# A nanobody against a Vagococcus aminoglycoside acetyltransferase

The surface this nanobody covers on aminoglycoside N(6')-acetyltransferase type 1 from Vagococcus comprises a helix face, a neighbouring strand and several loops bearing charged side chains. All structures and outcomes here come from computational prediction, and real binding may differ.

Target sequence: MIKECSTKDIHELVILAQEIYHNSSKDELIEEFRSYLNQSNQQILLWTDVTEIVGFAQFSIRTDYVEGTHSSPCGYLEGVFVKETYRHQKIAKKLVQQGQHWTEVNGCSEFASDCEIDNVASLSFHQKIGFKEVSRTIHFLKKDKKR

Starting nanobody: QVQLVESGGGLVQAGDSLRLSCAASGRTGSIDFMAWFRQAPGKEREFVAAISREDGNTYYADSVRGRFTISKDNAKNTVNLRMNSLKSEDTAIYYCAAIRPLGEGSGRGLRLEDYWGQGTQVTVSS

Predicted structure:
Amino acid sequence: MIKECSTKDIHELVILAQEIYHNSSKDELIEEFRSYLNQSNQQILLWTDVTEIVGFAQFSIRTDYVEGTHSSPCGYLEGVFVKETYRHQKIAKKLVQQGQHWTEVNGCSEFASDCEIDNVASLSFHQKIGFKEVSRTIHFLKKDKKR
Amino acid sequence: QVQLVESGGGLVQAGDSLRLSCAASGRTGSIDFMAWFRQAPGKEREFVAAISREDGNTYYADSVRGRFTISKDNAKNTVNLRMNSLKSEDTAIYYCAAIRPLGEGSGRGLRLEDYWGQGTQVTVSS
């Protein structure tokens, strides 16, 4: 069952979100998701099984440049996760379809996403639900001294 | 719980073909993908190719697309990498990997449980 995330759902949601957002602490994710609930360009959908949140998907509407796109605003899949024991029931696909619809209603004609180049599971998932690879990017970082 | 044994490495000349095999044993039922990675001297390990156990779809690094073919042999529980038109740049230790995602979805850092073989050397001389 798909529902929109509310403030009361955030603590349970964060437990799931740590599975795909490893570099953020639990407190950081709580603050971030709480902030997103107040933004009209953010959407968080949940999949519930009776009383349990078993999956979520996060979407945004981006107005800055999105690699490989030709329109603005652009819908974006920020992340999706479904618990291992609930895999192969098309839950993630249905969550993404509902989020894509939300971006269309909000004026987007393109729907984009990304994943790590060597994450075969994420690459396979994107292709199965209809994304096509349009670009690969390399990121560089140089640390400033004195910090 | 999963053991992987690579075979088929060796010394060949540029332009030659070579076939690598990876035999999987143990508790393989939860493995979603079989993959090949390689590590050249002084470089980080890089992705080469993968095959989905569910649907048989294949995935390739750009550097090997069109030259390498990954396939599976259900009767032998093996995964093969046929390498054609080999170049000196293909010289590396090739590792077989078995990949079990700990969930379904997208995003950075999806948790994976990986099993690795010990590797087999491929050397391509000019």
């Amino acid at each position: 069952m798909i529902k929109e995330c509310s403030t009361k759902d955030i603590h349970e949601l964060v437990i799931l979100a740590q599975e795909i957002y490893h570099n953020s602490s639990k407190d950081e994710l709580i603050e971030e998701f709480r902030s997103y609930l107040n933004q009209s360009n953010q959407q968080i959908l949940l999949w519930t099984d009776v009383t349990e949140i078993v999956g979520f998907a996060q979407f945004s509407i981006r107005t800055d440049y999105v690699e490989g796109t030709h329109s603005s605003p652009c819908g974006y899949l920020e992340g999706v996760f479904v618990k291992e024991t609930y895999r192969h029931q098309k839950i993630a696909k249905k969550l993404v379809q509902q989020g894509q619809h939300w971006t269309e209603v909000n004026g987007c004609s393109e729907f984009a996403s990304d994943c790590e180049i060597d994450n075969v599971a994420s690459l396979s998932f994107h292709q199965k639900i209809g994304f096509k690879e349009v670009s690969r990017t390399i990121h560089f970082l140089k640390k400033d001294k004195k910090r | 719980q999963v053991q992987l044994v690579e075979s088929g490495g060796g010394l060949v000349q540029a332009g030659d073909s070579l076939r690598l095999s990876c035999a999987a044993s143990g508790r393989t039922g939860s493995i979603d993908f079989m993959a090949w990675f390689r590590q050249a001297p002084g470089k980080e390990r890089e992705f080469v190719a993968a095959i989905s156990r569910e649907d048989g779809n294949t995935y390739y690094a750009d550097s090997v697309r069109g030259r390498f073919t990954i396939s599976k042999d259900n009767a032998k529980n093996t995964v093969n990498l046929r390498m054609n038109s080999l170049k000196s740049e293909d010289t590396a230790i090739y590792y077989c990997a078995a990949i079990r995602p700990l969930g379904e979805g997208s995003g950075r850092g999806l948790r994976l449980e990986d099993y690795w073989g010990q590797g087999t050397q491929v050397t391509v001389s000019s």

Residues are numbered sequentially along each chain, without an antibody numbering scheme. At the outset, the binder's CDR1, CDR2 and framework meet the target helix running from Val120 to Lys128, while CDR3 pairs with the strand at Val80 and Val82. Each step makes one mutation in the template, the best design so far.

## CDR2 and the middle of CDR3

The first step, Y59I, alters a CDR2 tyrosine that packs on target Leu123, Ser124 and Gln127 and hydrogen-bonds to Ser124. The variant ranks about level, and the template is unchanged. Isoleucine keeps the packing on Leu123 and Ser124, suggesting that nonpolar contact matters more here than the hydroxyl.

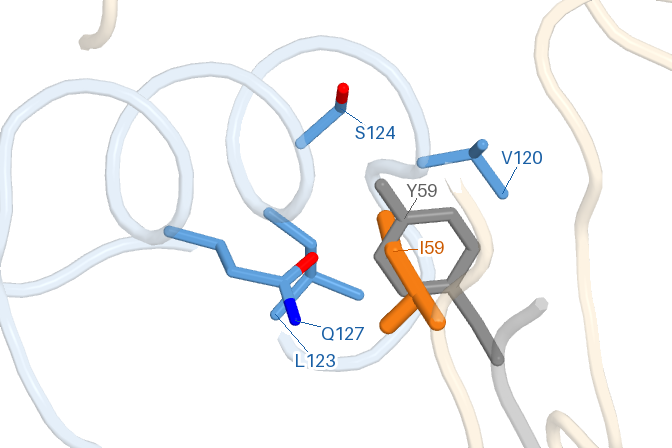
Y59I beside target Leu123, Ser124 and Gln127, with the old side chain gray, the new one orange and target residues blue. Only one of the repeated predictions is pictured each time, with dashes for its possible hydrogen bonds; a bond that most other predictions lack is treated as absent in the text.

S106F replaces a CDR3 serine that touches target Phe125 and forms a backbone hydrogen bond with Val80. This design ranks better and becomes the template. The ring preserves both contacts and adds packing on target Leu77, Glu78, Gly79, Ser122 and His126. It probably fills space between strand and helix, outweighing losses elsewhere, including the salt bridge from binder Arg108 to target Asp114.

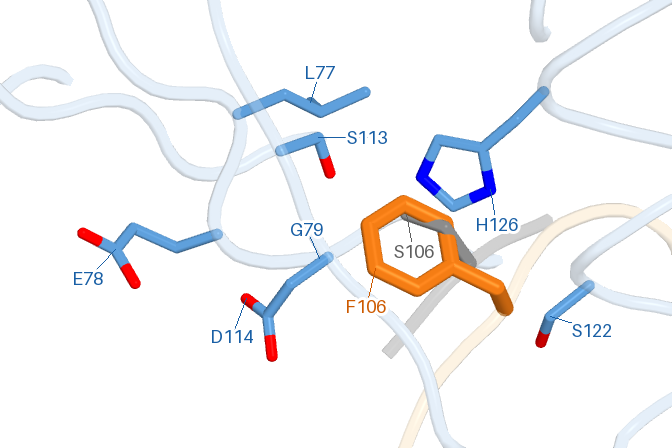
S106F among target Leu77, Glu78, Gly79, Ser122 and His126.

E104P changes a CDR3 glutamate that packs on target Arg87, Ala92 and Phe125 and pairs through its backbone with Val82. Predicted binding is far weaker, and no reliable complex emerges. Proline lacks an amide hydrogen and restricts the backbone, so it may disrupt the strand pairing.

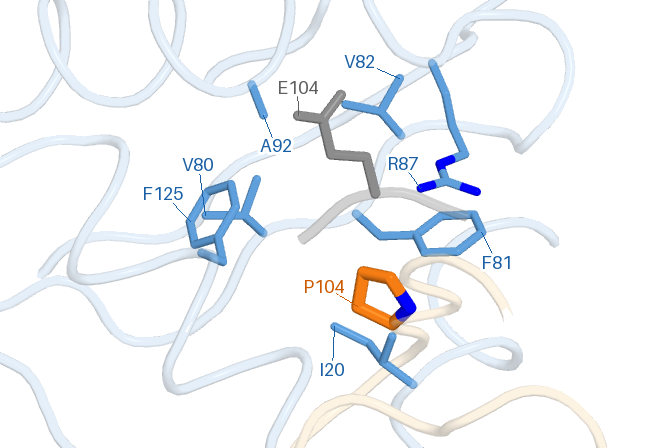
E104P, laid onto the template's pose, near target Val82, Arg87, Ala92 and Phe125.

## CDR1 and the helix face

In CDR1, D32G removes the aspartate that forms a salt bridge with target Arg87. The variant ranks far lower, and its placement is uncertain. Losing the charge pair is a likely cause, though glycine may also loosen the loop.

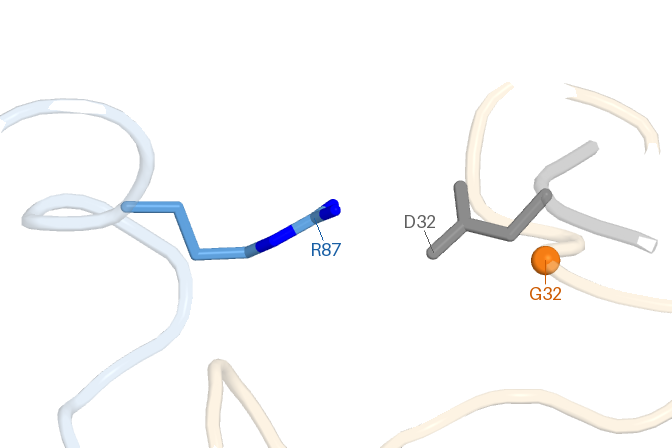
D32G opposite target Arg87.

Next door, F33R replaces a binder ring lying on target Val120, Ala121 and Ser124. The result is far inferior by the score, with no dependable binding mode. These small, uncharged target residues offer little to compensate for burying an arginine.

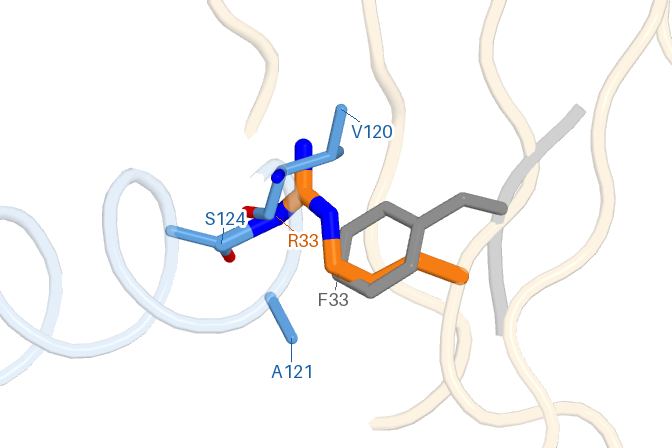
F33R against target Val120, Ala121 and Ser124.

Y59T returns to the CDR2 tyrosine, still packed on target Leu123, Ser124 and Gln127. It ranks far worse, and the model cannot settle on a complex. Threonine is branched like the tolerated isoleucine but smaller and more polar, so it may supply too little nonpolar surface.

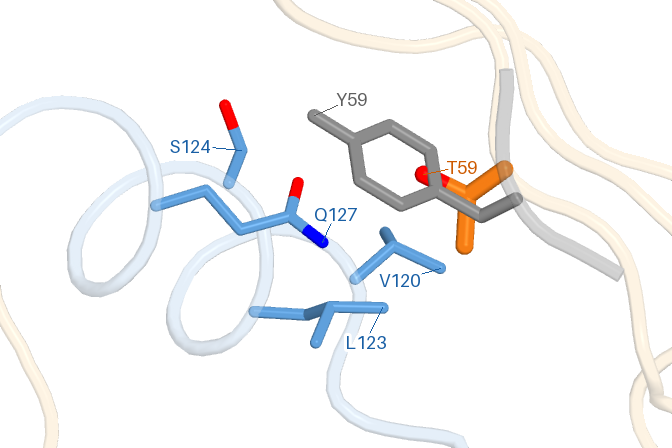
Y59T beside target Leu123, Ser124 and Gln127.

## Along CDR3 and beside Val120

F106P exchanges the binder ring that sits between strand and helix and whose backbone bonds to target Val80. Predicted binding becomes much weaker, without a trustworthy orientation. Proline probably sacrifices the aromatic packing and the backbone pairing together.

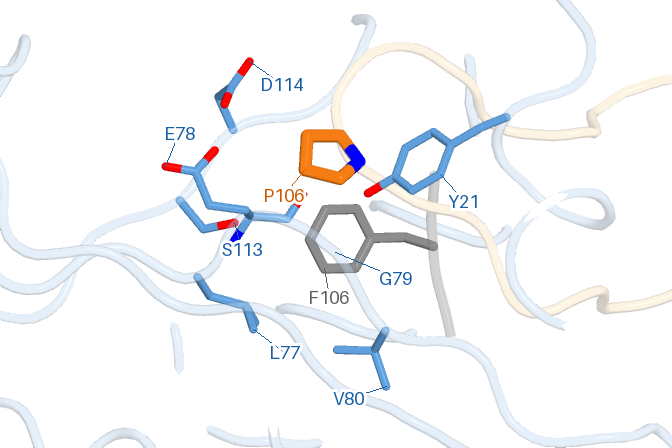
F106P, laid onto the template's pose, near target Leu77, Gly79 and Val80.

G107A adds a methyl group to a CDR3 glycine that only grazes target Ile20, Asn119 and Ser122. The ranking is essentially unchanged, so glycine stays. Alanine packs on target Tyr21, a contact apparently too small to matter.

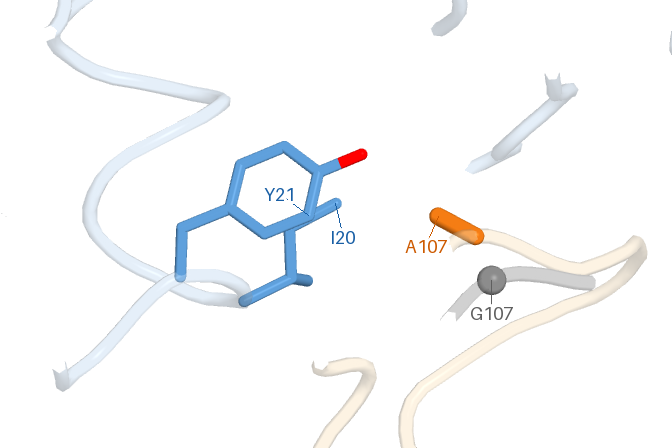
G107A near target Ile20 and Tyr21.

G103E alters another CDR3 glycine, in light contact with target Phe81 through Glu84 and with Arg87. This variant ranks much lower and cannot be placed with confidence. Glutamate may crowd the loop, repel target Glu84 or prevent a bend that needs glycine.

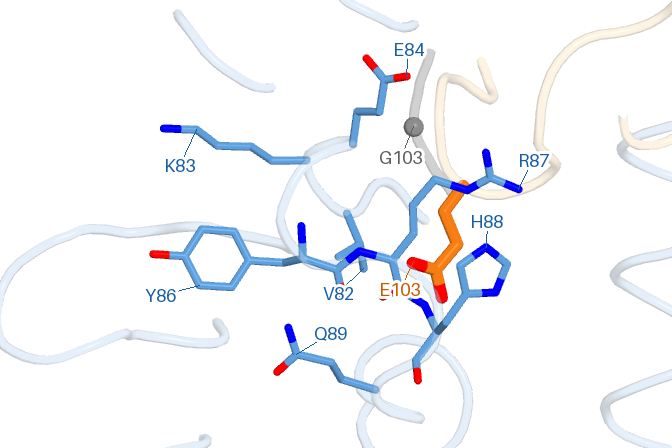
G103E, laid onto the template's pose, near target Lys83, Glu84 and Arg87.

A50V enlarges a CDR2 alanine that rests on target Val120. By the score it is far inferior, and the docking is unresolved. Binder Phe33 and Phe47 also surround Val120, so there may be no room for a branched side chain.

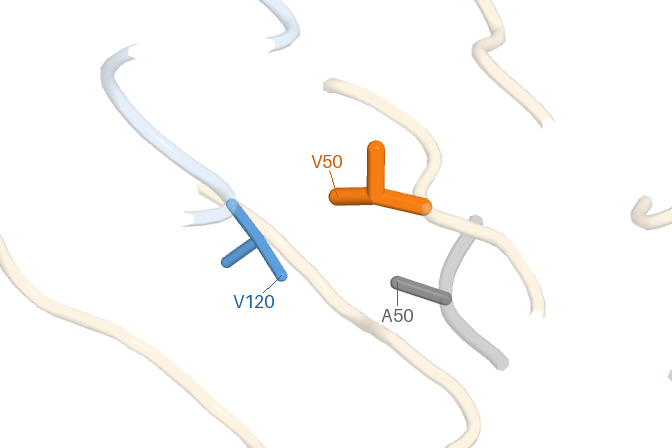
A50V facing target Val120.

## CDR3 positions 109 and 106

G109P replaces a binder glycine whose backbone hydrogen-bonds to target Ile20 and His22. It ranks far worse and yields no convincing arrangement. Proline's rigid ring may be incompatible with the shape of this loop.

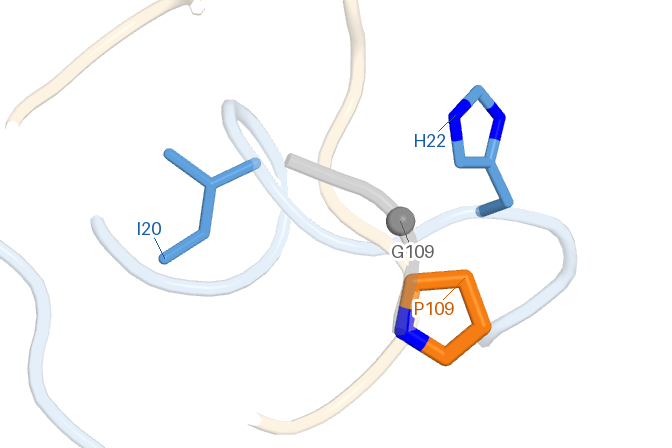
G109P beside target Ile20 and His22.

G109F changes the same glycine, with the same backbone bonds at stake. Predicted binding is far stronger, and the variant becomes the template. Those bonds disappear, but the ring packs on target Ala17, Tyr21, Leu29, Phe33 and Phe56. Binder Arg108 gains packing on Tyr21 and a salt bridge with target Glu32, while binder Arg111 shifts from target His22 to Ile20. Filling this hydrophobic pocket probably drives the gain, and lost hydrogen bonds alone seem unlikely to explain the proline result.

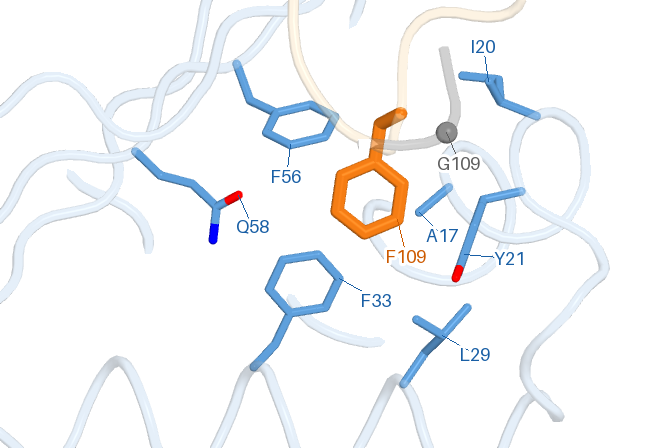
G109F, with the old binder laid onto the new pose, among target Ala17, Tyr21, Leu29, Phe33 and Phe56.

F106H swaps the binder ring packed along target Leu77 to Val80 and against Ser122, Phe125 and His126. The two designs rank about equally, and phenylalanine is retained. Histidine keeps the Val80 backbone bond, packs on target Leu77, Cys115, Phe125 and His126, and hydrogen-bonds to Ser122 and the Asp114 backbone. These polar contacts plausibly offset reduced packing along the strand.

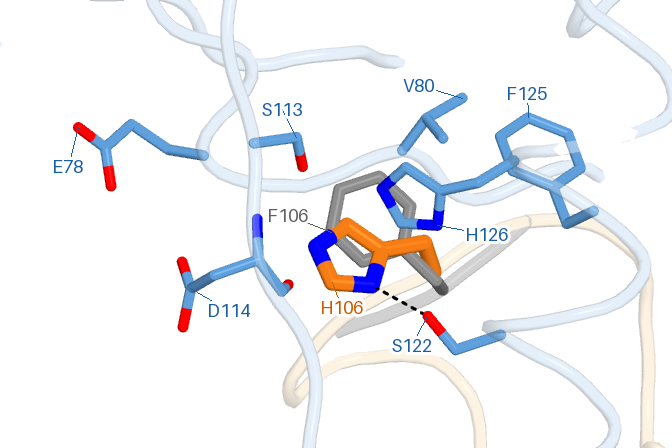
F106H among target Val80, Asp114, Ser122, Phe125 and His126.

F106N puts an amide in place of that same phenylalanine between strand and helix. This design ranks much worse. Asparagine hydrogen-bonds to the target Val80 backbone and still touches Gly79 and His126, but loses Leu77, Glu78, Ser122 and Phe125. Binder Phe109 also slips off target Ala17. Taken with serine, proline and histidine, this suggests that the site favors a flat aromatic ring.

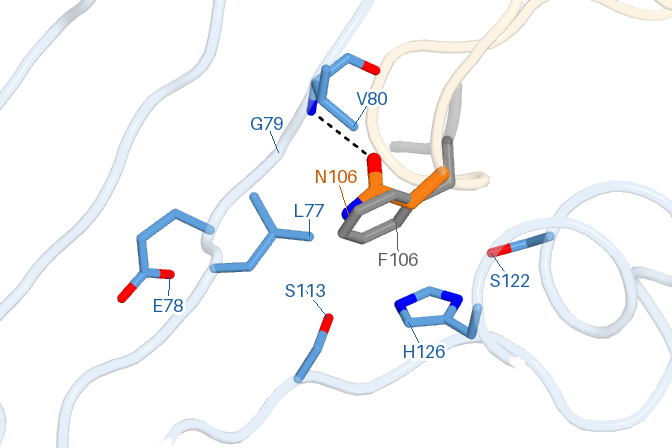
F106N near target Leu77, Gly79, Val80 and His126.

## Around target Arg87

P101L replaces a CDR3 proline that only brushes target Glu84, Arg87 and Ala121. The variant ranks higher and is carried forward. Leucine packs on Ala121, and the backbones of binder Leu101 and Gly103 both hydrogen-bond to Arg87, although binder Glu104 no longer packs on it. Binder Tyr59 also gains a hydrogen bond to target Gln127. Removing proline's constraint may let the loop settle more closely.

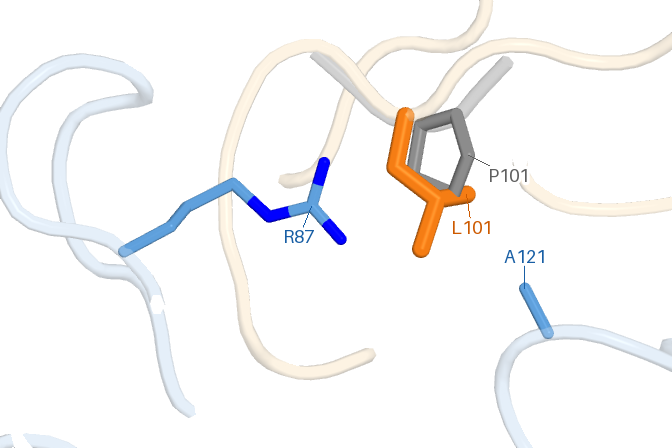
P101L beside target Arg87 and Ala121.

D32R reverses the charge of the CDR1 aspartate paired with target Arg87. It ranks lower, so aspartate stays. The new arginine packs against the like-charged Arg87 and bridges to target Glu84, which binder Arg100 loses as a partner. Binder Glu54 and Asp55 gain salt bridges to target Arg87 and Lys128, respectively, but binder Tyr59 loses target Leu123 and Gln127. These new pairs may explain why the penalty is milder than with glycine, though the templates differ.

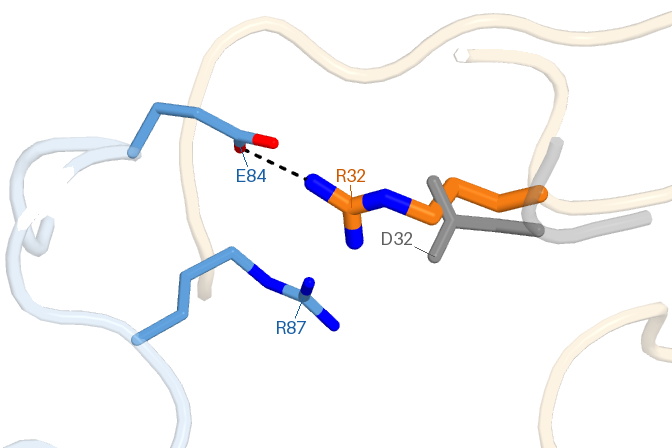
D32R near target Glu84 and Arg87.

## What the target asks of a binder

The best design carries P101L/S106F/G109F. It ranks far better than the starting nanobody, and its interface is predicted with confidence.

Final nanobody: QVQLVESGGGLVQAGDSLRLSCAASGRTGSIDFMAWFRQAPGKEREFVAAISREDGNTYYADSVRGRFTISKDNAKNTVNLRMNSLKSEDTAIYYCAAIRLLGEGFGRFLRLEDYWGQGTQVTVSS

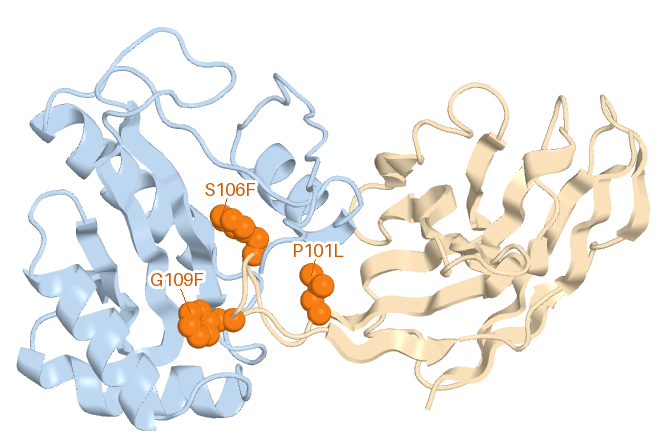
The final complex, with the target pale blue, the binder pale orange and side chains that differ from the start as orange spheres.

The predictions favor two aromatic anchors in CDR3. Phenylalanine at binder position 109 fills the pocket around target Tyr21, Leu29 and Phe56, while phenylalanine or histidine at 106 lies between the strand and target Phe125 and His126. Backbone pairing from binder 104 and 106 to target Val82 and Val80 accompanies them, and leucine is preferred over proline at 101.

On the helix face, the favored binder keeps Phe33, a small Ala50 and a substantial hydrophobic side chain at 59, either tyrosine or isoleucine. Binder Asp32 supplies a negative partner for target Arg87, and position 107 accepts glycine or alanine.

The predictions argue against proline at binder positions 104, 106 and 109, small polar residues at 59 and 106, arginine at 33, valine at 50, glutamate at 103, and removing or reversing the charge at 32.